The binder covers a patch of an archaeal fumarylacetoacetase-like C-terminal domain-containing protein that consists mostly of loops. The chain's proline-rich N-terminus lies beside nonpolar strand residues, with an arginine and a glutamate offering charged partners nearby.

Target sequence: MPPGKIVCIGQNYRVHAKELNSQAPEEPMIFLKPSSALIGDGEDIVAGDVGRVDHEVELALIIGQTTRNVPEEEALGRVSHVAVFNDVTARDMQNTARRAGNPWTLSKSMDTFAPMSRPVPLASVEDVHQLELVLTVNGEVRQRGNTADMVFPPERLISYISRYMTLEEGDIIATGTPEGVSALRDGDLVVASIPGVGSVRNRFRRT

Starting binder sequence: SAAFYFFYTFQIKVAALPPGEYRAAKDRWKAEARRRFSPEEFAELDRQMDEDYDELARLNRKKEARERRR

This is the structural model for those sequences.
Amino acid sequence: MPPGKIVCIGQNYRVHAKELNSQAPEEPMIFLKPSSALIGDGEDIVAGDVGRVDHEVELALIIGQTTRNVPEEEALGRVSHVAVFNDVTARDMQNTARRAGNPWTLSKSMDTFAPMSRPVPLASVEDVHQLELVLTVNGEVRQRGNTADMVFPPERLISYISRYMTLEEGDIIATGTPEGVSALRDGDLVVASIPGVGSVRNRFRRT
Amino acid sequence: SAAFYFFYTFQIKVAALPPGEYRAAKDRWKAEARRRFSPEEFAELDRQMDEDYDELARLNRKKEARERRR
């Protein structure tokens, strides 16, 4: 059964917001990716004539039970698993939509634009607030960050989202990306990793 | 793929069970996977479900060991 939704957070790392030449709002932006965008380790990211395509390494939280209006202090108890996520983005399309005040649906939701590692139990992770995120392209480090630098930490994100929508078993929260996003070129090998959580490896193909 | 979502659901559902039920749940899910998927797909799901079970069992033994030290 596919996840009912993938709830994504824009601008949840201060340095990344500056990278996008934006005075980010005081709140991270919430958007969705459809489950049809999900791919696993070893599958290709495929893009046509959609302009620049960027990688975005993120920690994903996987909801283990129905959650609505949860207080922050109870929020992590609703997470069953974590994973590494790549919030693949058609950047030129996103920038056009951002300038126009339009939704990011097209730039974020294409097939293959949500690579995700095999989930691991939250209990296997020592501290979700101190996880290193690393992404390489062809072996070269492009992104490196730490979940300690989130503007909205995991508990706050879960609590905030759950005030607006019911989070259901299997729903994914992709918690934002640190600085270092860059363009992918045909043939690039992308590896997103979080030590203690896992990795997801995907080749980029332009068609 | 259907196999991807099958294993995804397995992980979440089994982790929510009491630890004493992990093995029986794994066996039920394997029986369903054998029925639904090709032999090649089943072989991979079978390996994945065993790996996941082993990790859940390991975490549970670690938790129990800590509780006994109290």

All structures and binding outcomes here are computational predictions, and none has been measured.

The 70-residue binder uses its first and third helices. On the first, Y8 nestles among the target's P3, I62, M116, P119, G170 and I172, and K13 forms a salt bridge with the target's E169. On the third, E51 pairs with the target's R118, and L59 lies against its P121, A123 and S124. Each candidate makes changes to the binder and is compared with the reference, the best design so far, which is initially the starting sequence.

The first candidate is F6V+K13H, both in the first helix. F6 only grazes the target's M1, while K13 packs against E169 as well as pairing with it. The candidate ranks far worse, with no reliable bound arrangement. Histidine is shorter and mostly uncharged, so a lost salt bridge is plausible, though F6V may contribute.

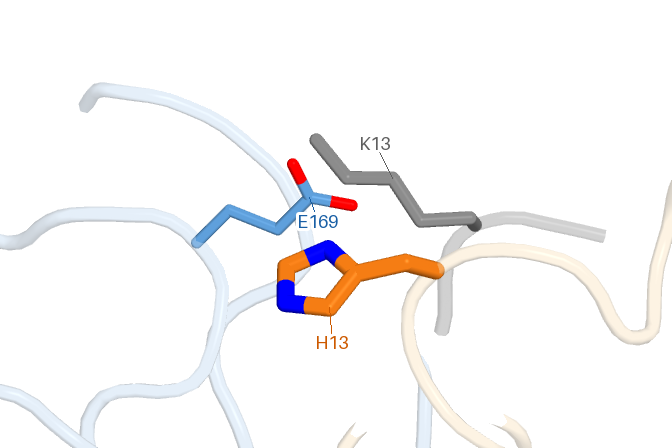
K13H beside the target's E169, with the old side chain gray, the new one orange and the target blue. Here and below, any dashes link polar atoms that lie close in one sampled model; the text counts only contacts that most of the models share.

K13R+Y53F changes the same partner of the target's E169, along with a third-helix tyrosine that has no steady target contact. It ranks about level, and the reference stays. R13 keeps both packing and salt bridge, F53 makes no lasting contact, and the binder's Q11 picks up the target's H81. Either long, positive side chain apparently serves at position 13.

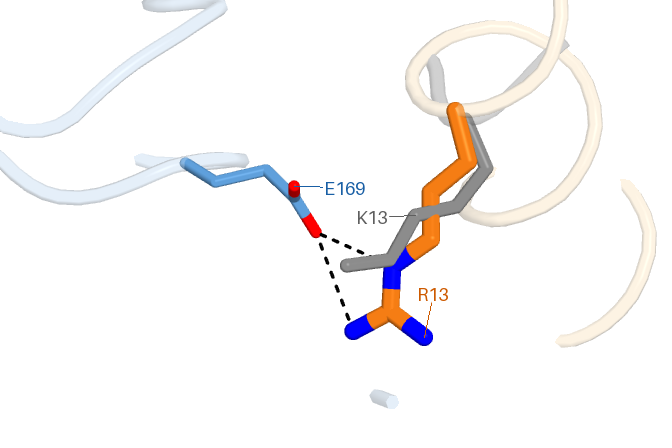
K13R with the target's E169.

K13I+E51L replaces the binder's partners for both E169 and R118 on the target. The result ranks far worse and yields no dependable complex. Nonpolar side chains cannot compensate those charges, a likely cost, although the two changes cannot be weighed separately.

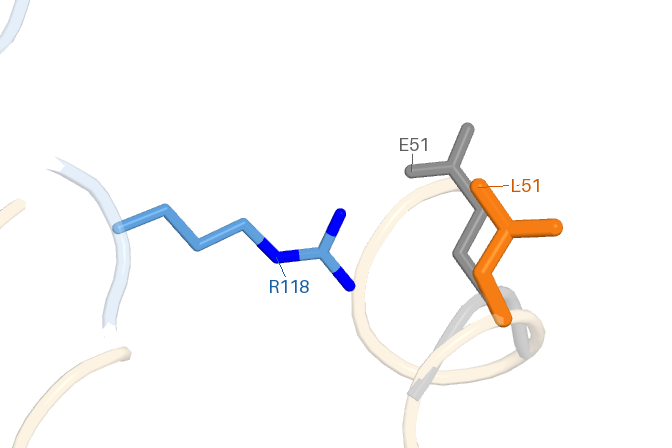
E51L with the target's R118.

In K13Y+D52W, aromatic rings replace the lysine paired with the target's E169 and a third-helix aspartate that just brushes its R118. This ranks far worse too, and the binder cannot be placed with confidence. Tyrosine offers E169 no positive charge, and the tryptophan may add crowding.

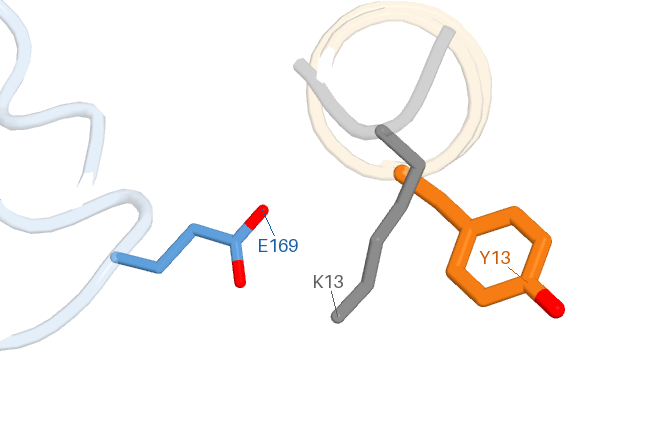
K13Y with the target's E169.

Next comes Y5L+Q48M. In the first helix, Y5 packs against the target's M1, P2 and P3 and hydrogen bonds to the S35 backbone; in the third, Q48 makes a backbone hydrogen bond to the target's R118. The pair ranks better and becomes the reference. L5 touches only P2, and M48 packs against R118, whose long stem can suit a flexible nonpolar neighbor. The binder's S1, F4 and I12 gain contacts with the target's E43, M116 and H81, respectively. The first helix may seat better, but neither change can claim the credit alone.

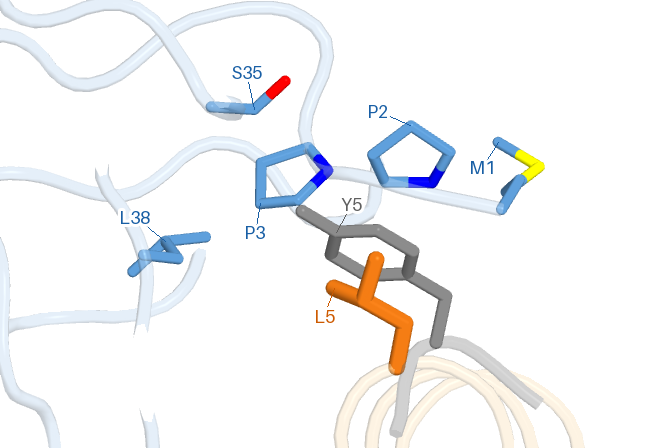
Y5L with the target's M1, P2, P3, S35 and L38.

Y8T+T9I alters neighbors in the first helix. Y8 fills the nonpolar patch and hydrogen bonds to the target's G170 backbone, while T9 touches the target's M1 and bonds to its backbone. Their replacement ranks far worse, without a trustworthy binding mode. Threonine is probably too small to cover the ring's footprint, and both new residues are beta-branched, which helices tend to disfavor.

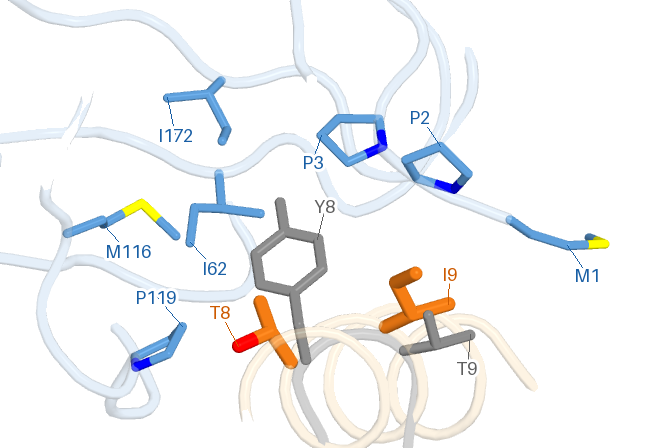
Y8T and T9I with the target's M1, P2, P3, I62, M116, P119 and I172.

Further along that helix is Q11F+I12W. Q11 packs on the target's P119 and bonds to its backbone, and I12 touches the target's I62, H81 and E169. This candidate ranks far worse. F11 lies against H81 and P119 without the hydrogen bond, and W12 spreads over I62, G64, S80, E169 and G170. Contacts at the binder's N-terminus rearrange, L5 leaves the target's P2, and K13 loses its salt bridge. The larger rings seem to displace the helix.

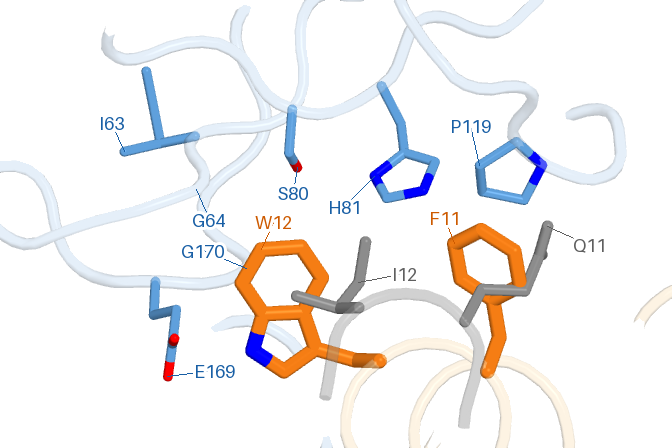
I12W and Q11F with the target's I63, G64, S80, H81, P119, E169 and G170.

Q11A+E55V removes the same glutamine from the target's P119 and replaces a third-helix glutamate that scarcely reaches the target's S124. It ranks better, so both changes carry forward. A11 makes a backbone hydrogen bond to the target's H81, V55 packs against its P121, and the binder's F7 now reaches P119. Alanine may let the helix approach more closely, while valine gives the proline ring a nonpolar partner; either could explain the gain.

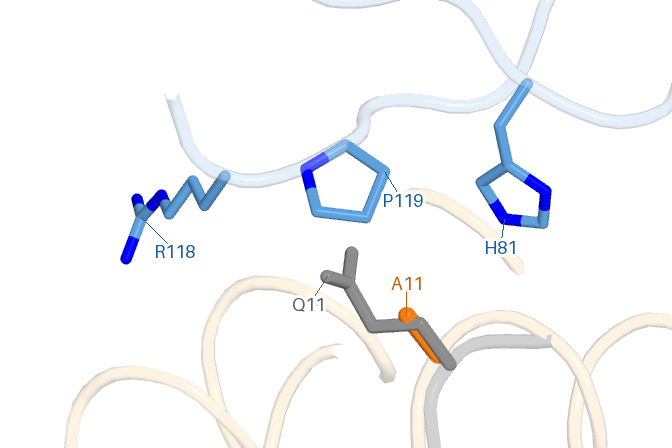
Q11A with the target's H81, R118 and P119.

K13E+M48Q reverses the charge facing the target's E169 and restores glutamine where methionine packs on its R118. The candidate ranks worse. Q48 still packs on R118, but E13 has left E169 and only skims the target's M1. The missing salt bridge is the likelier cause, though the reversion may also matter.

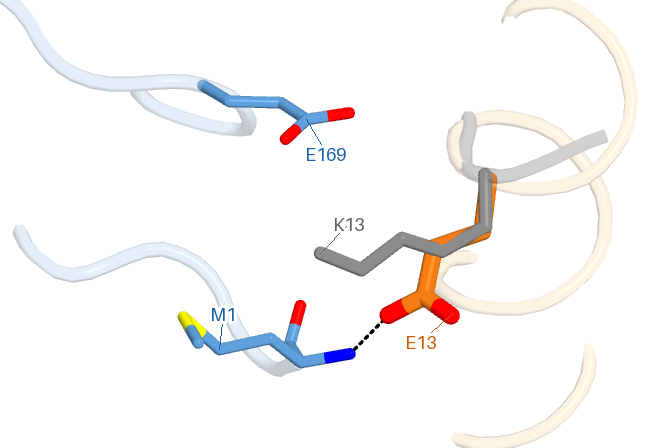
K13E with the target's M1 and E169.

T9W+R34K changes the threonine bonded to the target's M1 backbone and a second-helix arginine with no steady target contact. This pair ranks better and is the new reference. W9 retains a hydrogen bond to that backbone and adds packing on the target's E169 and G170, while K34 stays out of the interface. The binder's F4 and I12 lose the target's I39 and H81, respectively. The indole's reach between two loops is the natural explanation, although it is not tested alone.

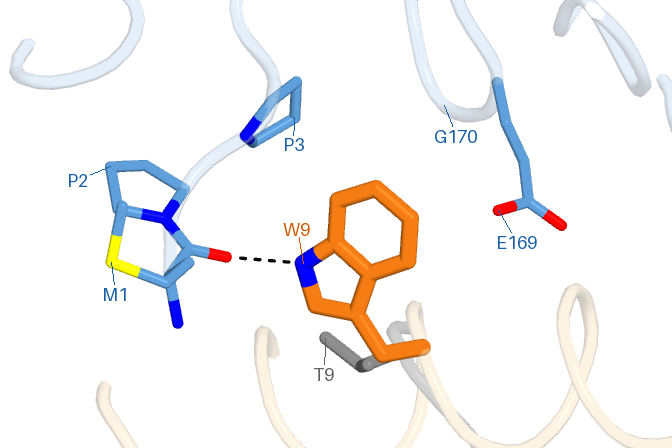
T9W with the target's M1, P2, P3, E169 and G170.

F4Q+K13D replaces a first-helix ring resting on the target's G40 and M116, together with the lysine at its E169. The ranking is far worse, and no convincing complex emerges. Glutamine presumably covers the methionine poorly, and aspartate would bring a negative charge toward E169.

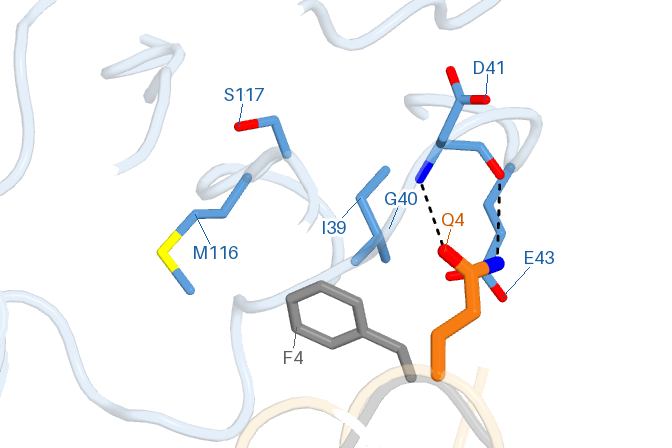
F4Q with the target's I39, G40, D41, E43, M116 and S117.

F4Y+A11Y adds a hydroxyl to that ring on the target's G40 and M116, and enlarges the alanine whose backbone bonds to its H81. It also ranks far worse, with the binder's position left uncertain. Crowding at position 11 would fit the earlier phenylalanine candidate, but the new hydroxyl at position 4 could also be costly.

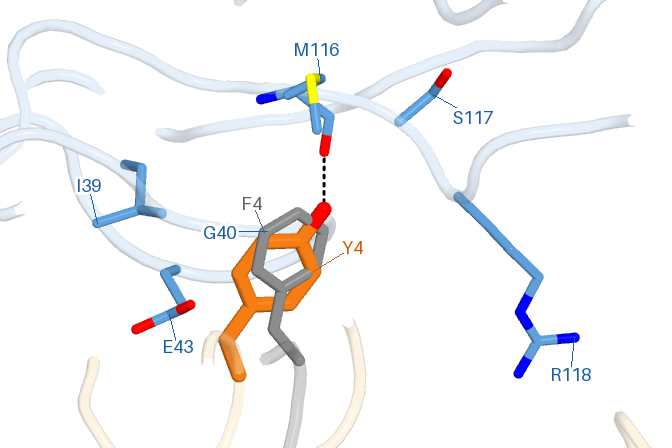
F4Y with the target's I39, G40, E43, M116, S117 and R118.

With W9P+A11Q, the changes fall on the tryptophan spanning the target's M1, E169 and G170 and on the alanine beside its H81. The candidate ranks far worse and has no well-defined docking. Proline removes the indole and lacks the backbone NH that a helix needs, making it the main suspect, since earlier references accommodate Q11.

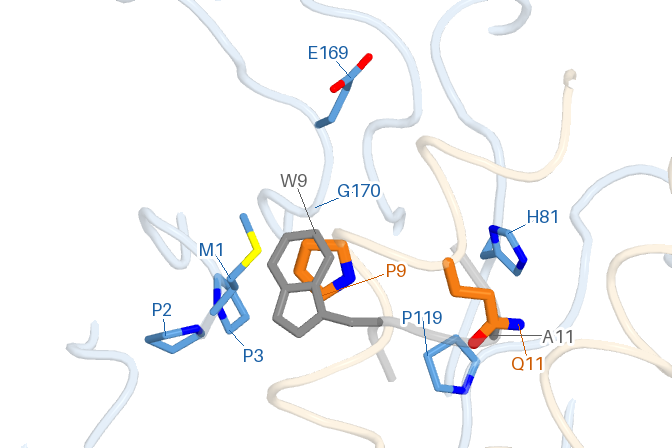
W9P and A11Q with the target's M1, P2, P3, H81, P119, E169 and G170.

F7I+A11L acts on adjacent helical turns, where F7 packs on the target's R118 and P119 and A11 bonds to its H81. This combination ranks far worse. I7 hardly reaches R118, while L11 keeps the backbone bond and takes up packing on R118 and P119. The binder's I12 also regains the target's H81. Leucine's contacts seem a poor substitute for a flat ring against arginine and proline.

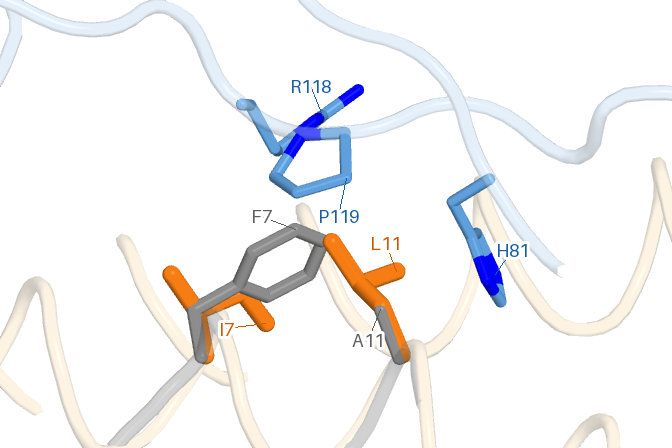
A11L and F7I with the target's H81, R118 and P119.

L5Q+L59W changes one leucine on the target's P2 and another on its P121, A123 and S124. The outcome is a far worse ranking. Q5 trades packing for a hydrogen bond to the target's S35 backbone, and W59 keeps the leucine's partners. The binder's S1 and F4 shift contacts, A11 exchanges its bond to the target's H81 for packing on P119, and F7 loses that proline. Either change could be unsettling the first helix.

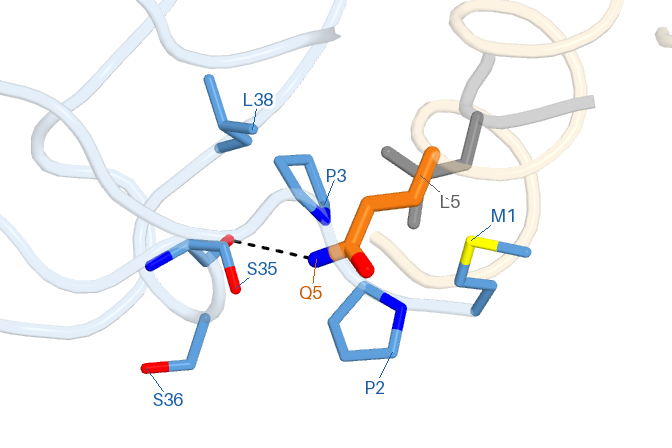
L5Q with the target's M1, P2, P3, S35, S36 and L38.

A11Q+L59N puts amides in place of the alanine at the target's H81 and the leucine across its P121, A123 and S124. It ranks far worse. Q11 packs on H81 and P119 and bonds to the P119 backbone; N59 touches A123 and bonds to S124 but leaves P121. The binder also loses the S1 hydrogen bond to the target's E43, F7's packing on P119 and E51's salt bridge with R118. The new polar contacts apparently fail to repay those losses.

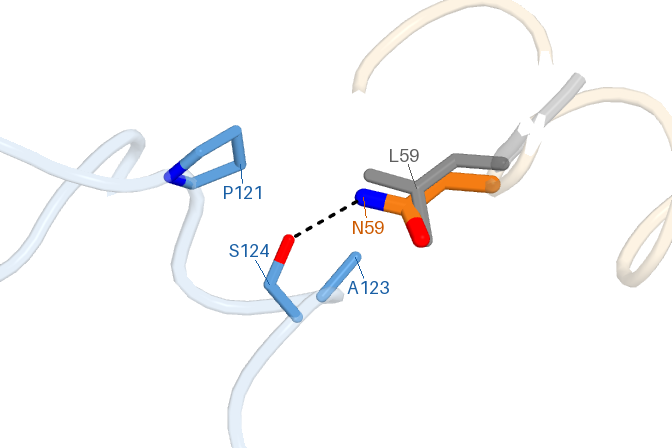
L59N with the target's P121, A123 and S124.

Y8F+A16D removes the hydroxyl from the tyrosine bonded to the target's G170 backbone and changes a first-helix alanine at the fringe of its E169. This one ranks far worse. F8 preserves all the ring's packing but lacks the hydrogen bond, and D16 sits close to the like-charged E169. The binder's I12 regains the target's H81. An unpartnered backbone group and charge repulsion are both plausible costs.

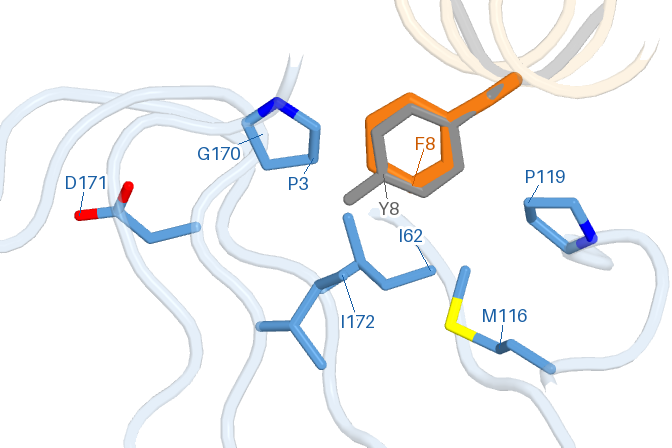
Y8F with the target's P3, I62, M116, P119, G170, D171 and I172.

The best design overall carries Y5L+T9W+Q11A+R34K+Q48M+E55V. It ranks far better than the start, and its interface is predicted with confidence.

Final binder sequence: SAAFLFFYWFAIKVAALPPGEYRAAKDRWKAEAKRRFSPEEFAELDRMMDEDYDVLARLNRKKEARERRR

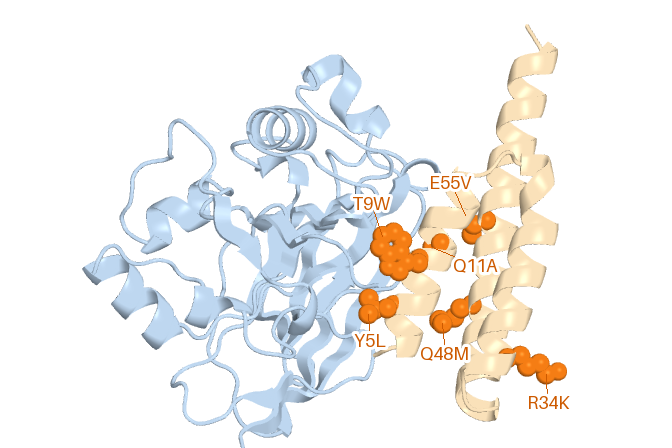
The final complex, with the target pale blue, the binder pale orange and side chains that differ from the start as orange spheres.

Every candidate pairs two changes, so the preferences at single positions are inferences. The predictions favor a first helix centered on tyrosine at binder position 8, its ring in the nonpolar patch and its hydroxyl toward the target's G170 backbone. Around it they favor phenylalanine at 4 and 7, against the target's M116 and its R118 and P119, leucine at 5, tryptophan at 9, a small residue at 11 and isoleucine at 12. Binder position 13 suits lysine, or apparently arginine, opposite the target's E169. On the third helix, they favor methionine at 48 and glutamate at 51 beside the target's R118, with valine at 55 and leucine at 59 covering its P121.

They argue against acidic residues near the target's E169, bulky rings at binder positions 11 and 12, proline within the first helix, and trading nonpolar packing for polar side chains at 4, 5 or 59.